Fitting a minibinder to a Lapidilactobacillus GAF domain

A tyrosine sits on a loop of this GAF domain-containing protein from Lapidilactobacillus, just past an aspartate, a proline and a glutamate. That loop and the neighbouring helices form the site for a 70-residue minibinder.

The target sequence: MDEIILQQFDEIFSDPEYQTDNAVAILANSSALINQLVPDLNWAGFYLWHQEKQQLELGPFQGKIACSTIASATGVCGTAYAEQRPVRVANVHEFAGHIACDAATDSELVIPLTFGDQRIGVLDLDSPKLDRFSERDQTILVQLAAKIATLLTRTASTPNLTHD

The starting binder: QYVDYDAFSDWDKFLFELLLKRVRREIEAAAEARGIDRSDEAIADEADRFLYSLTVEQVFDLIAGKSVDQ

The predicted pose of the binder on its target:
């Protein structure tokens, strides 16, 4: 059921109207797609790595006002980026160093947005429900993050997206 | 069983319109590869005839990237 998001992502971003080399547009529409298809979220979006400042900075998202920056290796997002693996938190109130940008959030899933050696940032999903994200949800969303990272990296060098 | 556009949800209408645009591009590319000049209207009519002849299951198979022999 959740796997349909992968096929719908490909159908959307292969259409000439949505195919673009604009990273903001890719991330904004990816956030909108996730928020449309994944129930019970209060936030879905991206934090992007700023190499000179050594911090995550707010990118495109769906939801309420969020923190503008996340210090290196802090919170769920900083941990996922630093360790380069998904961090799935059943209860954010039990996570040491959790950054509470939205008091309504009870669970969180953060996935690195990385292509090869290109560490772009993180995909961050928040829910007001405890233990909202399953291992299956994580597996599917890891694949989606990989597709997004591929688009962002390919548009930097090649605007043409081929998929058959 | 067969495609009924008005019965689709708003999201499925959106996806069907994307698929329709893809099928039109495929028909146009095939015509160009064969040296056949076709009007936009003729391409649109062929795409409509193709998609509206399918079952709903076949439409969503095409959206999922599965091949349907044409």
């Amino acid at each position: 059921m959740d796997e349909i998001i992968l096929q719908q992502f490909d159908e959307i971003f292969s259409d000439p109207e949505y195919q673009t080399d604009n990273a903001v547009a890719i991330l904004a529409n990816s956030s909108a797609l996730i928020n449309q298809l994944v129930p019970d979220l209060n936030w879905a979006g991206f934090y992007l790595w700023h190499q000179e400042k050594q911090q995550l900075e707010l990118g495109p998202f769906q939801g309420k006002i969020a923190c503008s920056t996340i210090a290196s290796a802090t919170g769920v997002c900083g941990t996922a980026y630093a360790e380069q693996r998904p961090v799935r938190v059943a209860n954010v109130h039990e996570f040491a160093g959790h950054i509470a940008c939205d008091a309504a959030t009870d669970s969180e899933l953060v996935i690195p947005l990385t292509f090869g050696d290109q560490r772009i940032g993180v995909l961050d999903l928040d829910s007001p429900k405890l233990d909202r994200f399953s291992e299956r949800d994580q597996t599917i969303l890891v694949q989606l993050a990989a597709k997004i990272a591929t688009l962002l990296t390919r548009t930097a060098s090649t605007p043409n997206l081929t998929h058959d | 069983q067969y495609v009924d556009y008005d019965a689709f949800s708003d999201w499925d209408k959106f996806l069907f319109e994307l698929l329709l645009k893809r099928v039109r591009r495929e028909i146009e590319a095939a015509a160009e590869a064969r040296g056949i000049d076709r009007s936009d209207e003729a391409i649109a009519d062929e795409a409509d005839r193709f998609l509206y002849s399918l079952t709903v299951e076949q439409v969503f198979d095409l959206i999922a990237g599965k091949s349907v022999d044409q």

Every structure here comes from a model, and every effect on binding is computed from those structures, not measured.

The binder lays its first helix across the site, with Trp11 hydrogen bonding to the target's Gln8 and packing against its Ile12, Leu33, Gln36 and Leu37. The binder's third helix sits alongside. Each variant is built on the baseline, the best design so far, and its changes are dropped unless it takes over that role.

True or false: L15Y, L18I and K21P together would favor predicted binding? Binder Leu15 touches target Gln8, binder Leu18 lies against target Glu11, Ile12, Asp15 and Tyr18, and binder Lys21 forms salt bridges with target Asp15 and Glu17.

Result: False; the prediction is far worse, with no reliable placement of the binder. Proline removes a charge and tends to break helices, making it a suspect, though the changes cannot be separated.

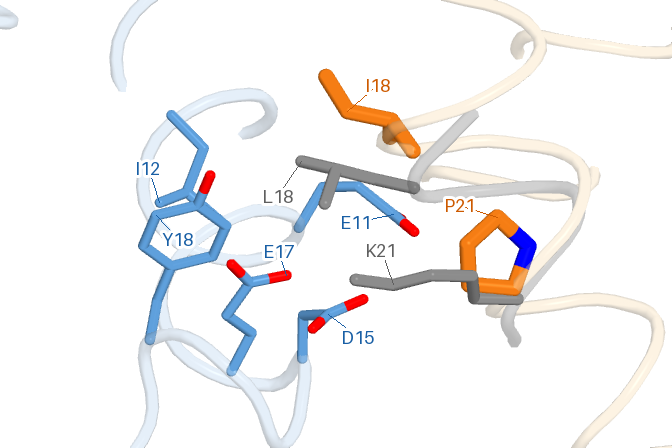
L18I and K21P overlaid on the earlier pose near target Asp15, Glu17 and Tyr18, with old side chains gray, new ones orange and target residues blue. Here and below, any dashes link polar atoms that lie close in one sampled model; some don't hold up in repeat predictions, and the text doesn't count them.

Is the predicted effect of F14Y on affinity positive, negative or null? The binder's Phe14 packs against the target's Ile12 and Tyr18.

Result: Strongly negative, and the model cannot settle on a complex. Tyrosine adds only a hydroxyl, which suggests this greasy spot lacks room or a partner for a polar group.

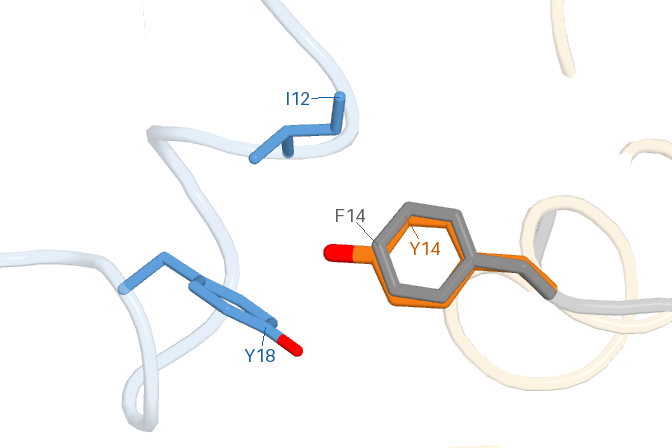
F14Y overlaid on the earlier pose, beside target Ile12 and Tyr18.

Do F14H and L19H favor or disfavor binding? Binder Phe14 rests on target Ile12 and Tyr18, while binder Leu19 only grazes target Glu11.

Result: They heavily disfavor predicted binding, leaving no dependable pose. Histidine keeps a ring at position 14 but makes it polar, a plausible cost, although L19H may contribute.

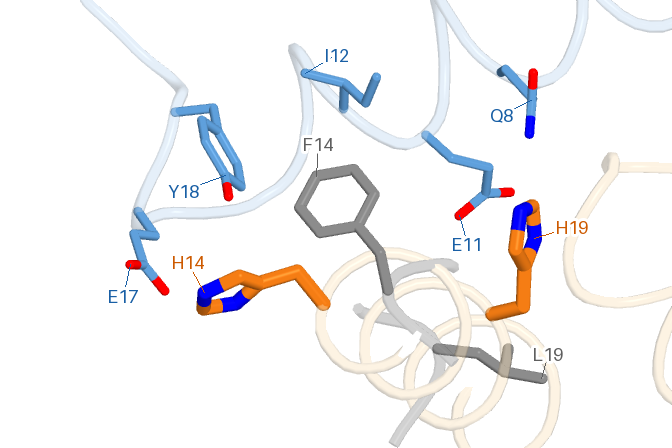
F14H and L19H with target Glu11, Ile12 and Tyr18.

What happens to binding when the binder carries L15M? Its Leu15 contacts only the target's Gln8.

Result: Predicted binding improves greatly, and this becomes the baseline. Met15 keeps Gln8 and also reaches the target's Glu11 and Ile12. A longer, unbranched side chain probably settles along the target helix where forked leucine cannot.

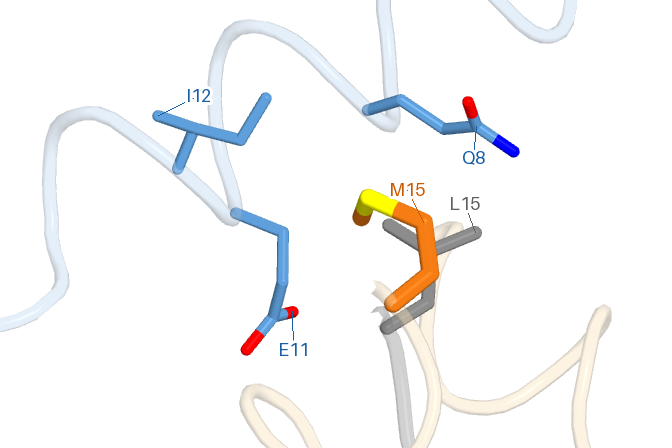
L15M with target Gln8, Glu11 and Ile12.

What does I63M do to affinity? In the baseline, Ile63 on the binder's third helix leans on target Gln7.

Result: It leaves predicted affinity about unchanged. Met63 merely brushes the target's Gln7 and Glu11, so the extra reach seems to buy no firm packing here.

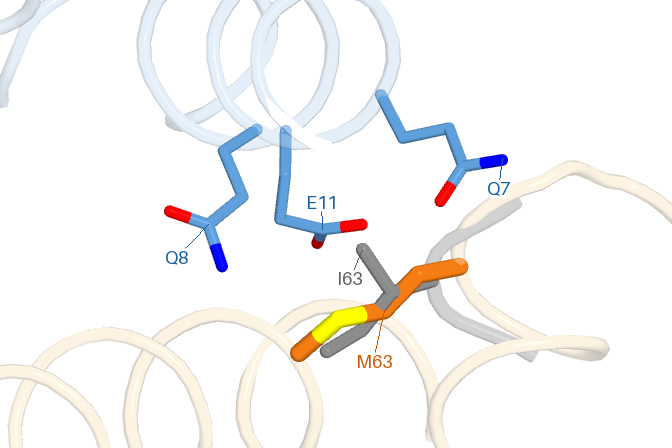
I63M with target Gln7, Gln8 and Glu11.

True or false: Q58E combined with I63M would favor binding? Binder Gln58 has no lasting contact with the target, and binder Ile63 touches target Gln7.

Result: False; predicted binding is essentially unaffected. Met63 skims Gln7, and the binder's Glu58 finds no partner, which may explain why the added charge matters little.

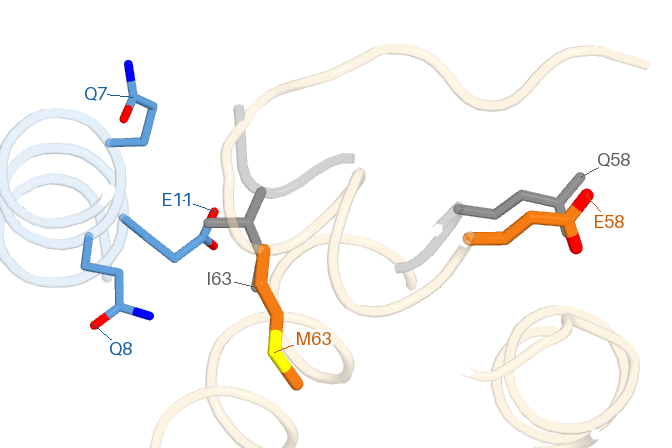
Q58E and I63M, with target Gln7, Gln8 and Glu11.

Is the effect of F14V, L19H and R25E positive, negative or null? Besides Phe14 on target Ile12 and Tyr18 and Leu19 near target Glu11, this involves the binder's Arg25, which pairs with target Asp15 and packs on Pro16.

Result: Sharply negative in the prediction, with no trustworthy pose. Valine gives up a large ring and glutamate faces an acidic loop with like charge; either could be responsible.

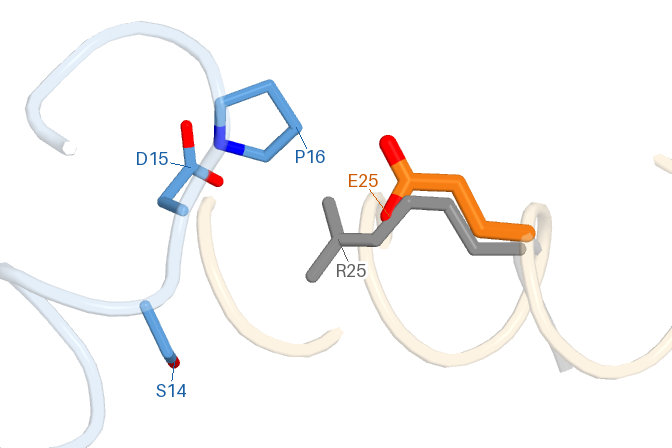
R25E overlaid on the earlier pose, near target Ser14, Asp15 and Pro16.

Do F14W, M15Y and K21Y favor or disfavor binding? Binder Phe14 and Met15 flank target Ile12, and binder Lys21 pairs with target Asp15 and Glu17.

Result: They strongly disfavor it in the model, which finds no convincing arrangement. Bulkier rings may crowd the target helix just as the salt bridges disappear.

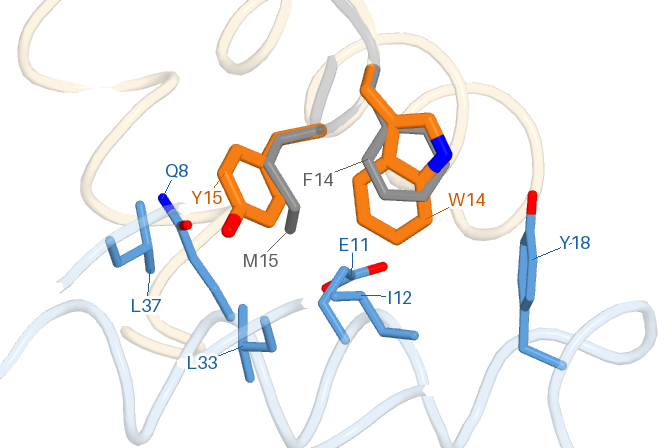
F14W and M15Y overlaid on the earlier pose, around target Gln8, Ile12 and Tyr18.

What happens to binding with K21R, F60W and I63M? Binder Lys21 bridges to target Asp15 and Glu17, binder Phe60 lightly touches target Ile4 and Gln8, and binder Ile63 meets target Gln7.

Result: Predicted binding improves, and all three changes enter the baseline. Arg21 pairs with Asp15 alone, Trp60 makes no consistent contact, and Met63 packs on target Glu11. These contacts do not explain the gain, and I63M alone was neutral earlier.

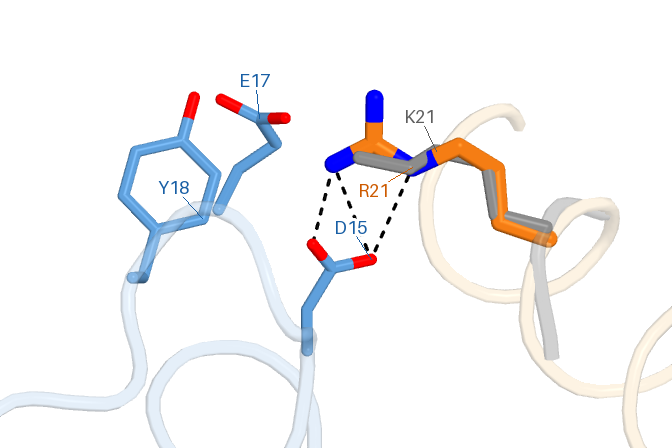
K21R with target Asp15, Glu17 and Tyr18.

What do F14M, M15F and R21Q do to affinity? The binder's Phe14 and Met15 cover the patch around target Ile12, and its Arg21 pairs with target Asp15.

Result: They lower predicted affinity steeply, and the pose becomes uncertain. Swapping the ring and the flexible chain keeps the pair hydrophobic but may spoil the fit, and the lost charge could add to that.

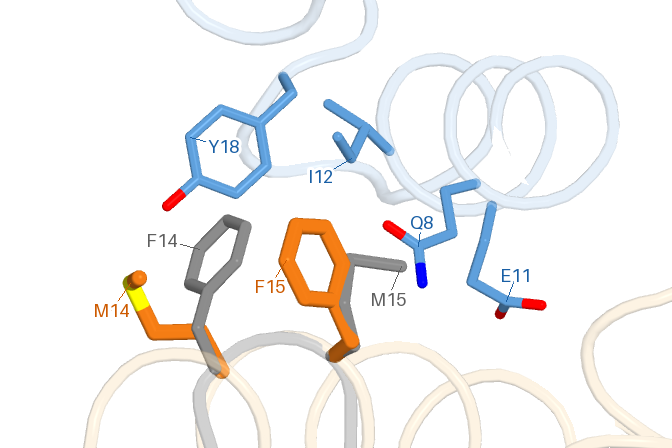
F14M and M15F overlaid on the earlier pose, with target Gln8, Glu11, Ile12 and Tyr18.

True or false: L18V, R21Y and R22Y would favor binding? Binder Leu18 sits between the target's helix and loop, while binder Arg21 and Arg22 form salt bridges with target Asp15 and Glu11 respectively.

Result: False; predicted binding is much poorer, with no credible docking. Shortening a central side chain while removing positive charges plausibly undermines both packing and attraction.

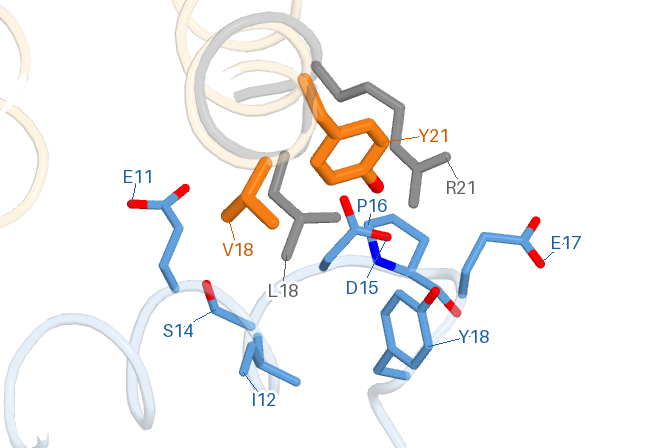
L18V and R21Y overlaid on the earlier pose, near target Glu11, Ile12, Asp15 and Tyr18.

Is the effect of L19K, R21Y and R25N positive, negative or null? Binder Leu19 grazes target Glu11, and both binder arginines pair with target Asp15.

Result: Very negative, as computed, and no pose is secure. Asp15 loses its positive partners, and a lysine near Glu11 apparently cannot compensate.

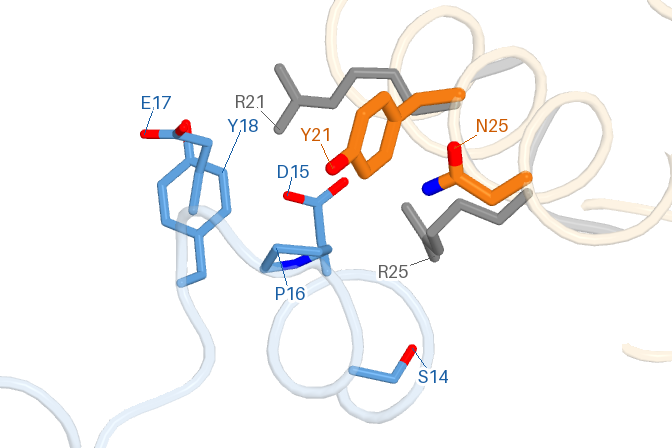
R21Y and R25N overlaid on the earlier pose, near target Asp15, Pro16 and Glu17.

Do E32K and D37T favor or disfavor binding? Neither the binder's Glu32, in its first helix, nor its Asp37, in a loop, keeps contact with the target.

Result: They do neither in the prediction. The new residues also stay clear, suggesting that extra positive charge this far from the site achieves little.

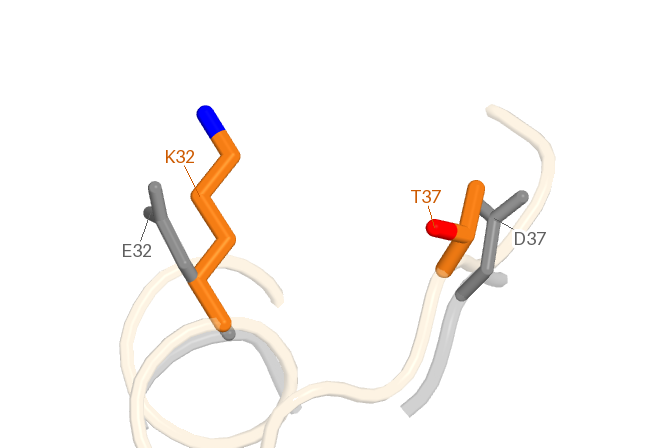
E32K and D37T, with no target residue near enough to draw.

What happens to binding with M15F and L18Q? The binder's Met15 and Leu18 both pack against the target's Glu11 and Ile12.

Result: Predicted binding deteriorates badly, without a well-defined complex. A stiff ring may fit poorly at position 15, and glutamine puts a polar group into a packed position; their shares are unknown.

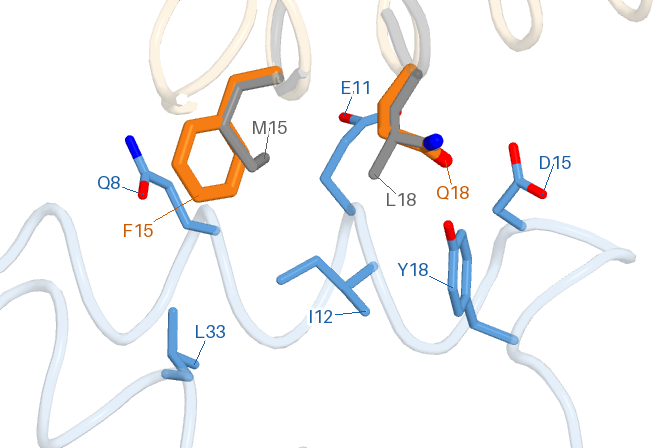
M15F and L18Q overlaid on the earlier pose, with target Gln8, Glu11, Ile12 and Tyr18.

What does R21M do to affinity? The binder's Arg21 forms a salt bridge with the target's Asp15.

Result: It lowers predicted affinity drastically, and the model loses confidence in the pose. Methionine has length but no charge, so it probably offers the acidic loop little.

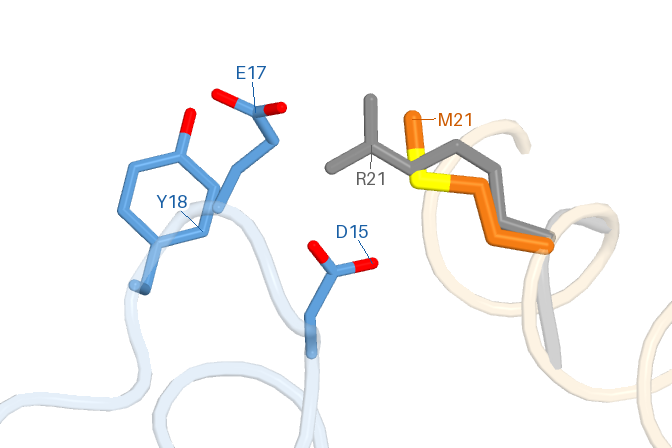
R21M overlaid on the earlier pose, near target Asp15, Glu17 and Tyr18.

True or false: R25A would favor binding? The binder's Arg25 pairs with target Asp15 and rests on Pro16.

Result: False; it disfavors predicted binding. Ala25 no longer holds on to the target, and the lost salt bridge and packing are the likely cost.

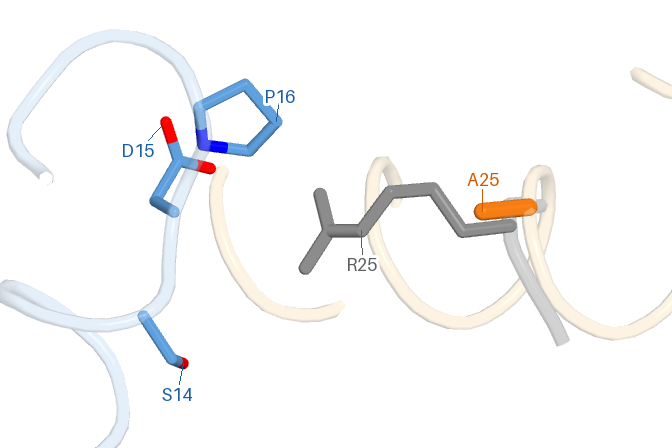
R25A with target Ser14, Asp15 and Pro16.

Is the effect of L19I and E28R positive, negative or null? Binder Leu19 scarcely reaches target Glu11, and binder Glu28 has no stable contact.

Result: Positive in the prediction, so both join the baseline. Ile19 packs on Glu11, and the binder's Met63 gains contact with target Ile4 and Gln7. Arg28 stays unpaired, though it could help from a distance near an acidic site. Neither change can claim the gain alone.

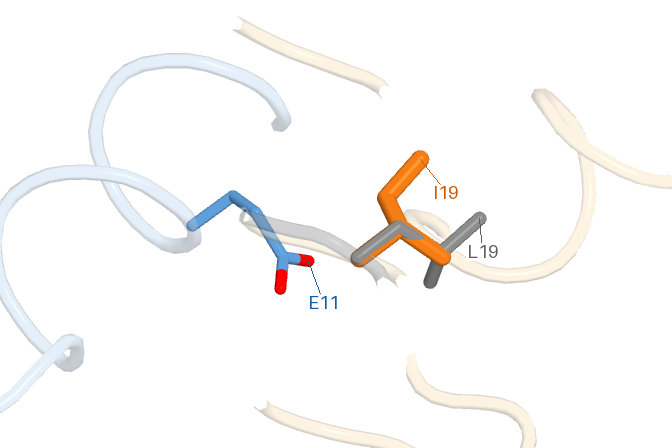
L19I beside target Glu11.

Does L18N favor or disfavor binding? The binder's Leu18 nestles among the target's Glu11, Ile12, Asp15 and Tyr18.

Result: It greatly disfavors predicted binding, and no reliable pose emerges. Asparagine is near leucine in size but polar, suggesting that this position depends on hydrophobic packing.

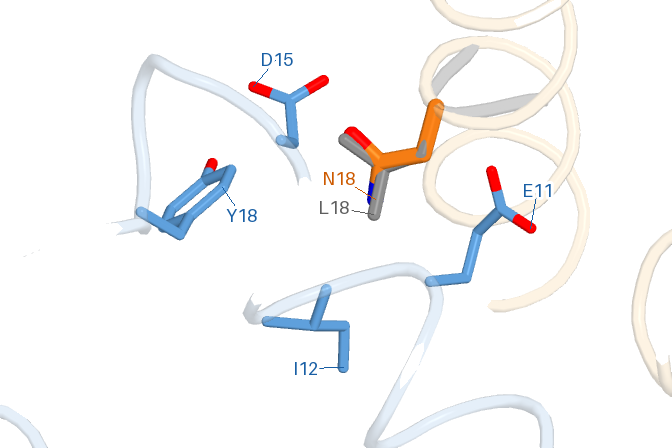
L18N overlaid on the earlier pose, among target Glu11, Ile12, Asp15 and Tyr18.

What happens to binding with R21Q? The binder's Arg21 is paired with target Asp15.

Result: Predicted binding deteriorates. Gln21 makes no lasting contact, although the binder's Trp60 now packs on target Ile4. Glutamine costs less than methionine did on the previous baseline, perhaps because it is polar, but neither replaces the charge.

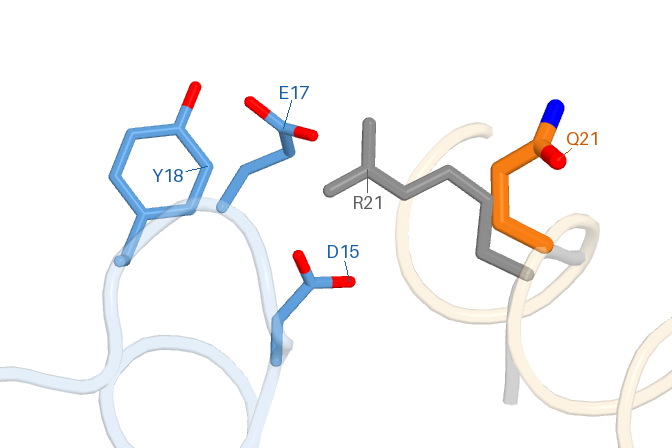
R21Q with target Asp15, Glu17 and Tyr18.

The best design carries L15M, L19I, K21R, E28R, F60W and I63M. Its interface is modelled with confidence, and its predicted binding is far better than at the start.

The final binder: QYVDYDAFSDWDKFMFELILRRVRREIRAAAEARGIDRSDEAIADEADRFLYSLTVEQVWDLMAGKSVDQ

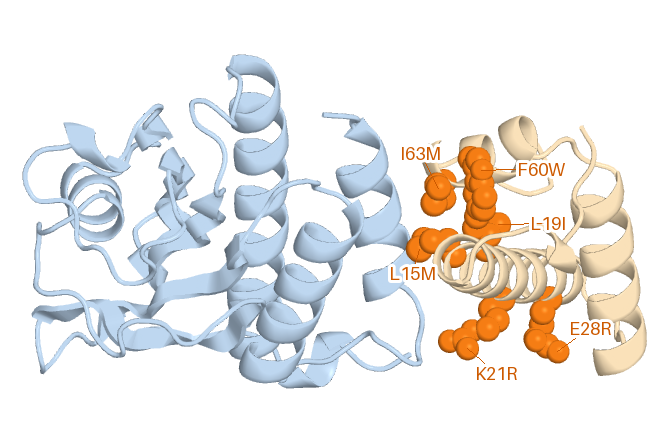
The final complex, with the target pale blue, the binder pale orange and the changed side chains as orange spheres.

The predictions favor a closely fitted hydrophobic core around the target's Ile12 and Tyr18: phenylalanine at binder position 14, flexible methionine at 15 and leucine at 18. The binder's Trp11 packs beside them but is never varied. Its Ile19 and Met63 extend the packing along the target helix, though both arrive with other changes.

Around that core, the predictions favor positive side chains within reach of the target's acids: lysine or arginine at binder position 21 and arginine at 25 for Asp15, plus Arg22, never tested alone, for Glu11. They argue against polar groups at 14 or 18, losing the charge at 21 or 25, and, less certainly, aromatic rings at 15.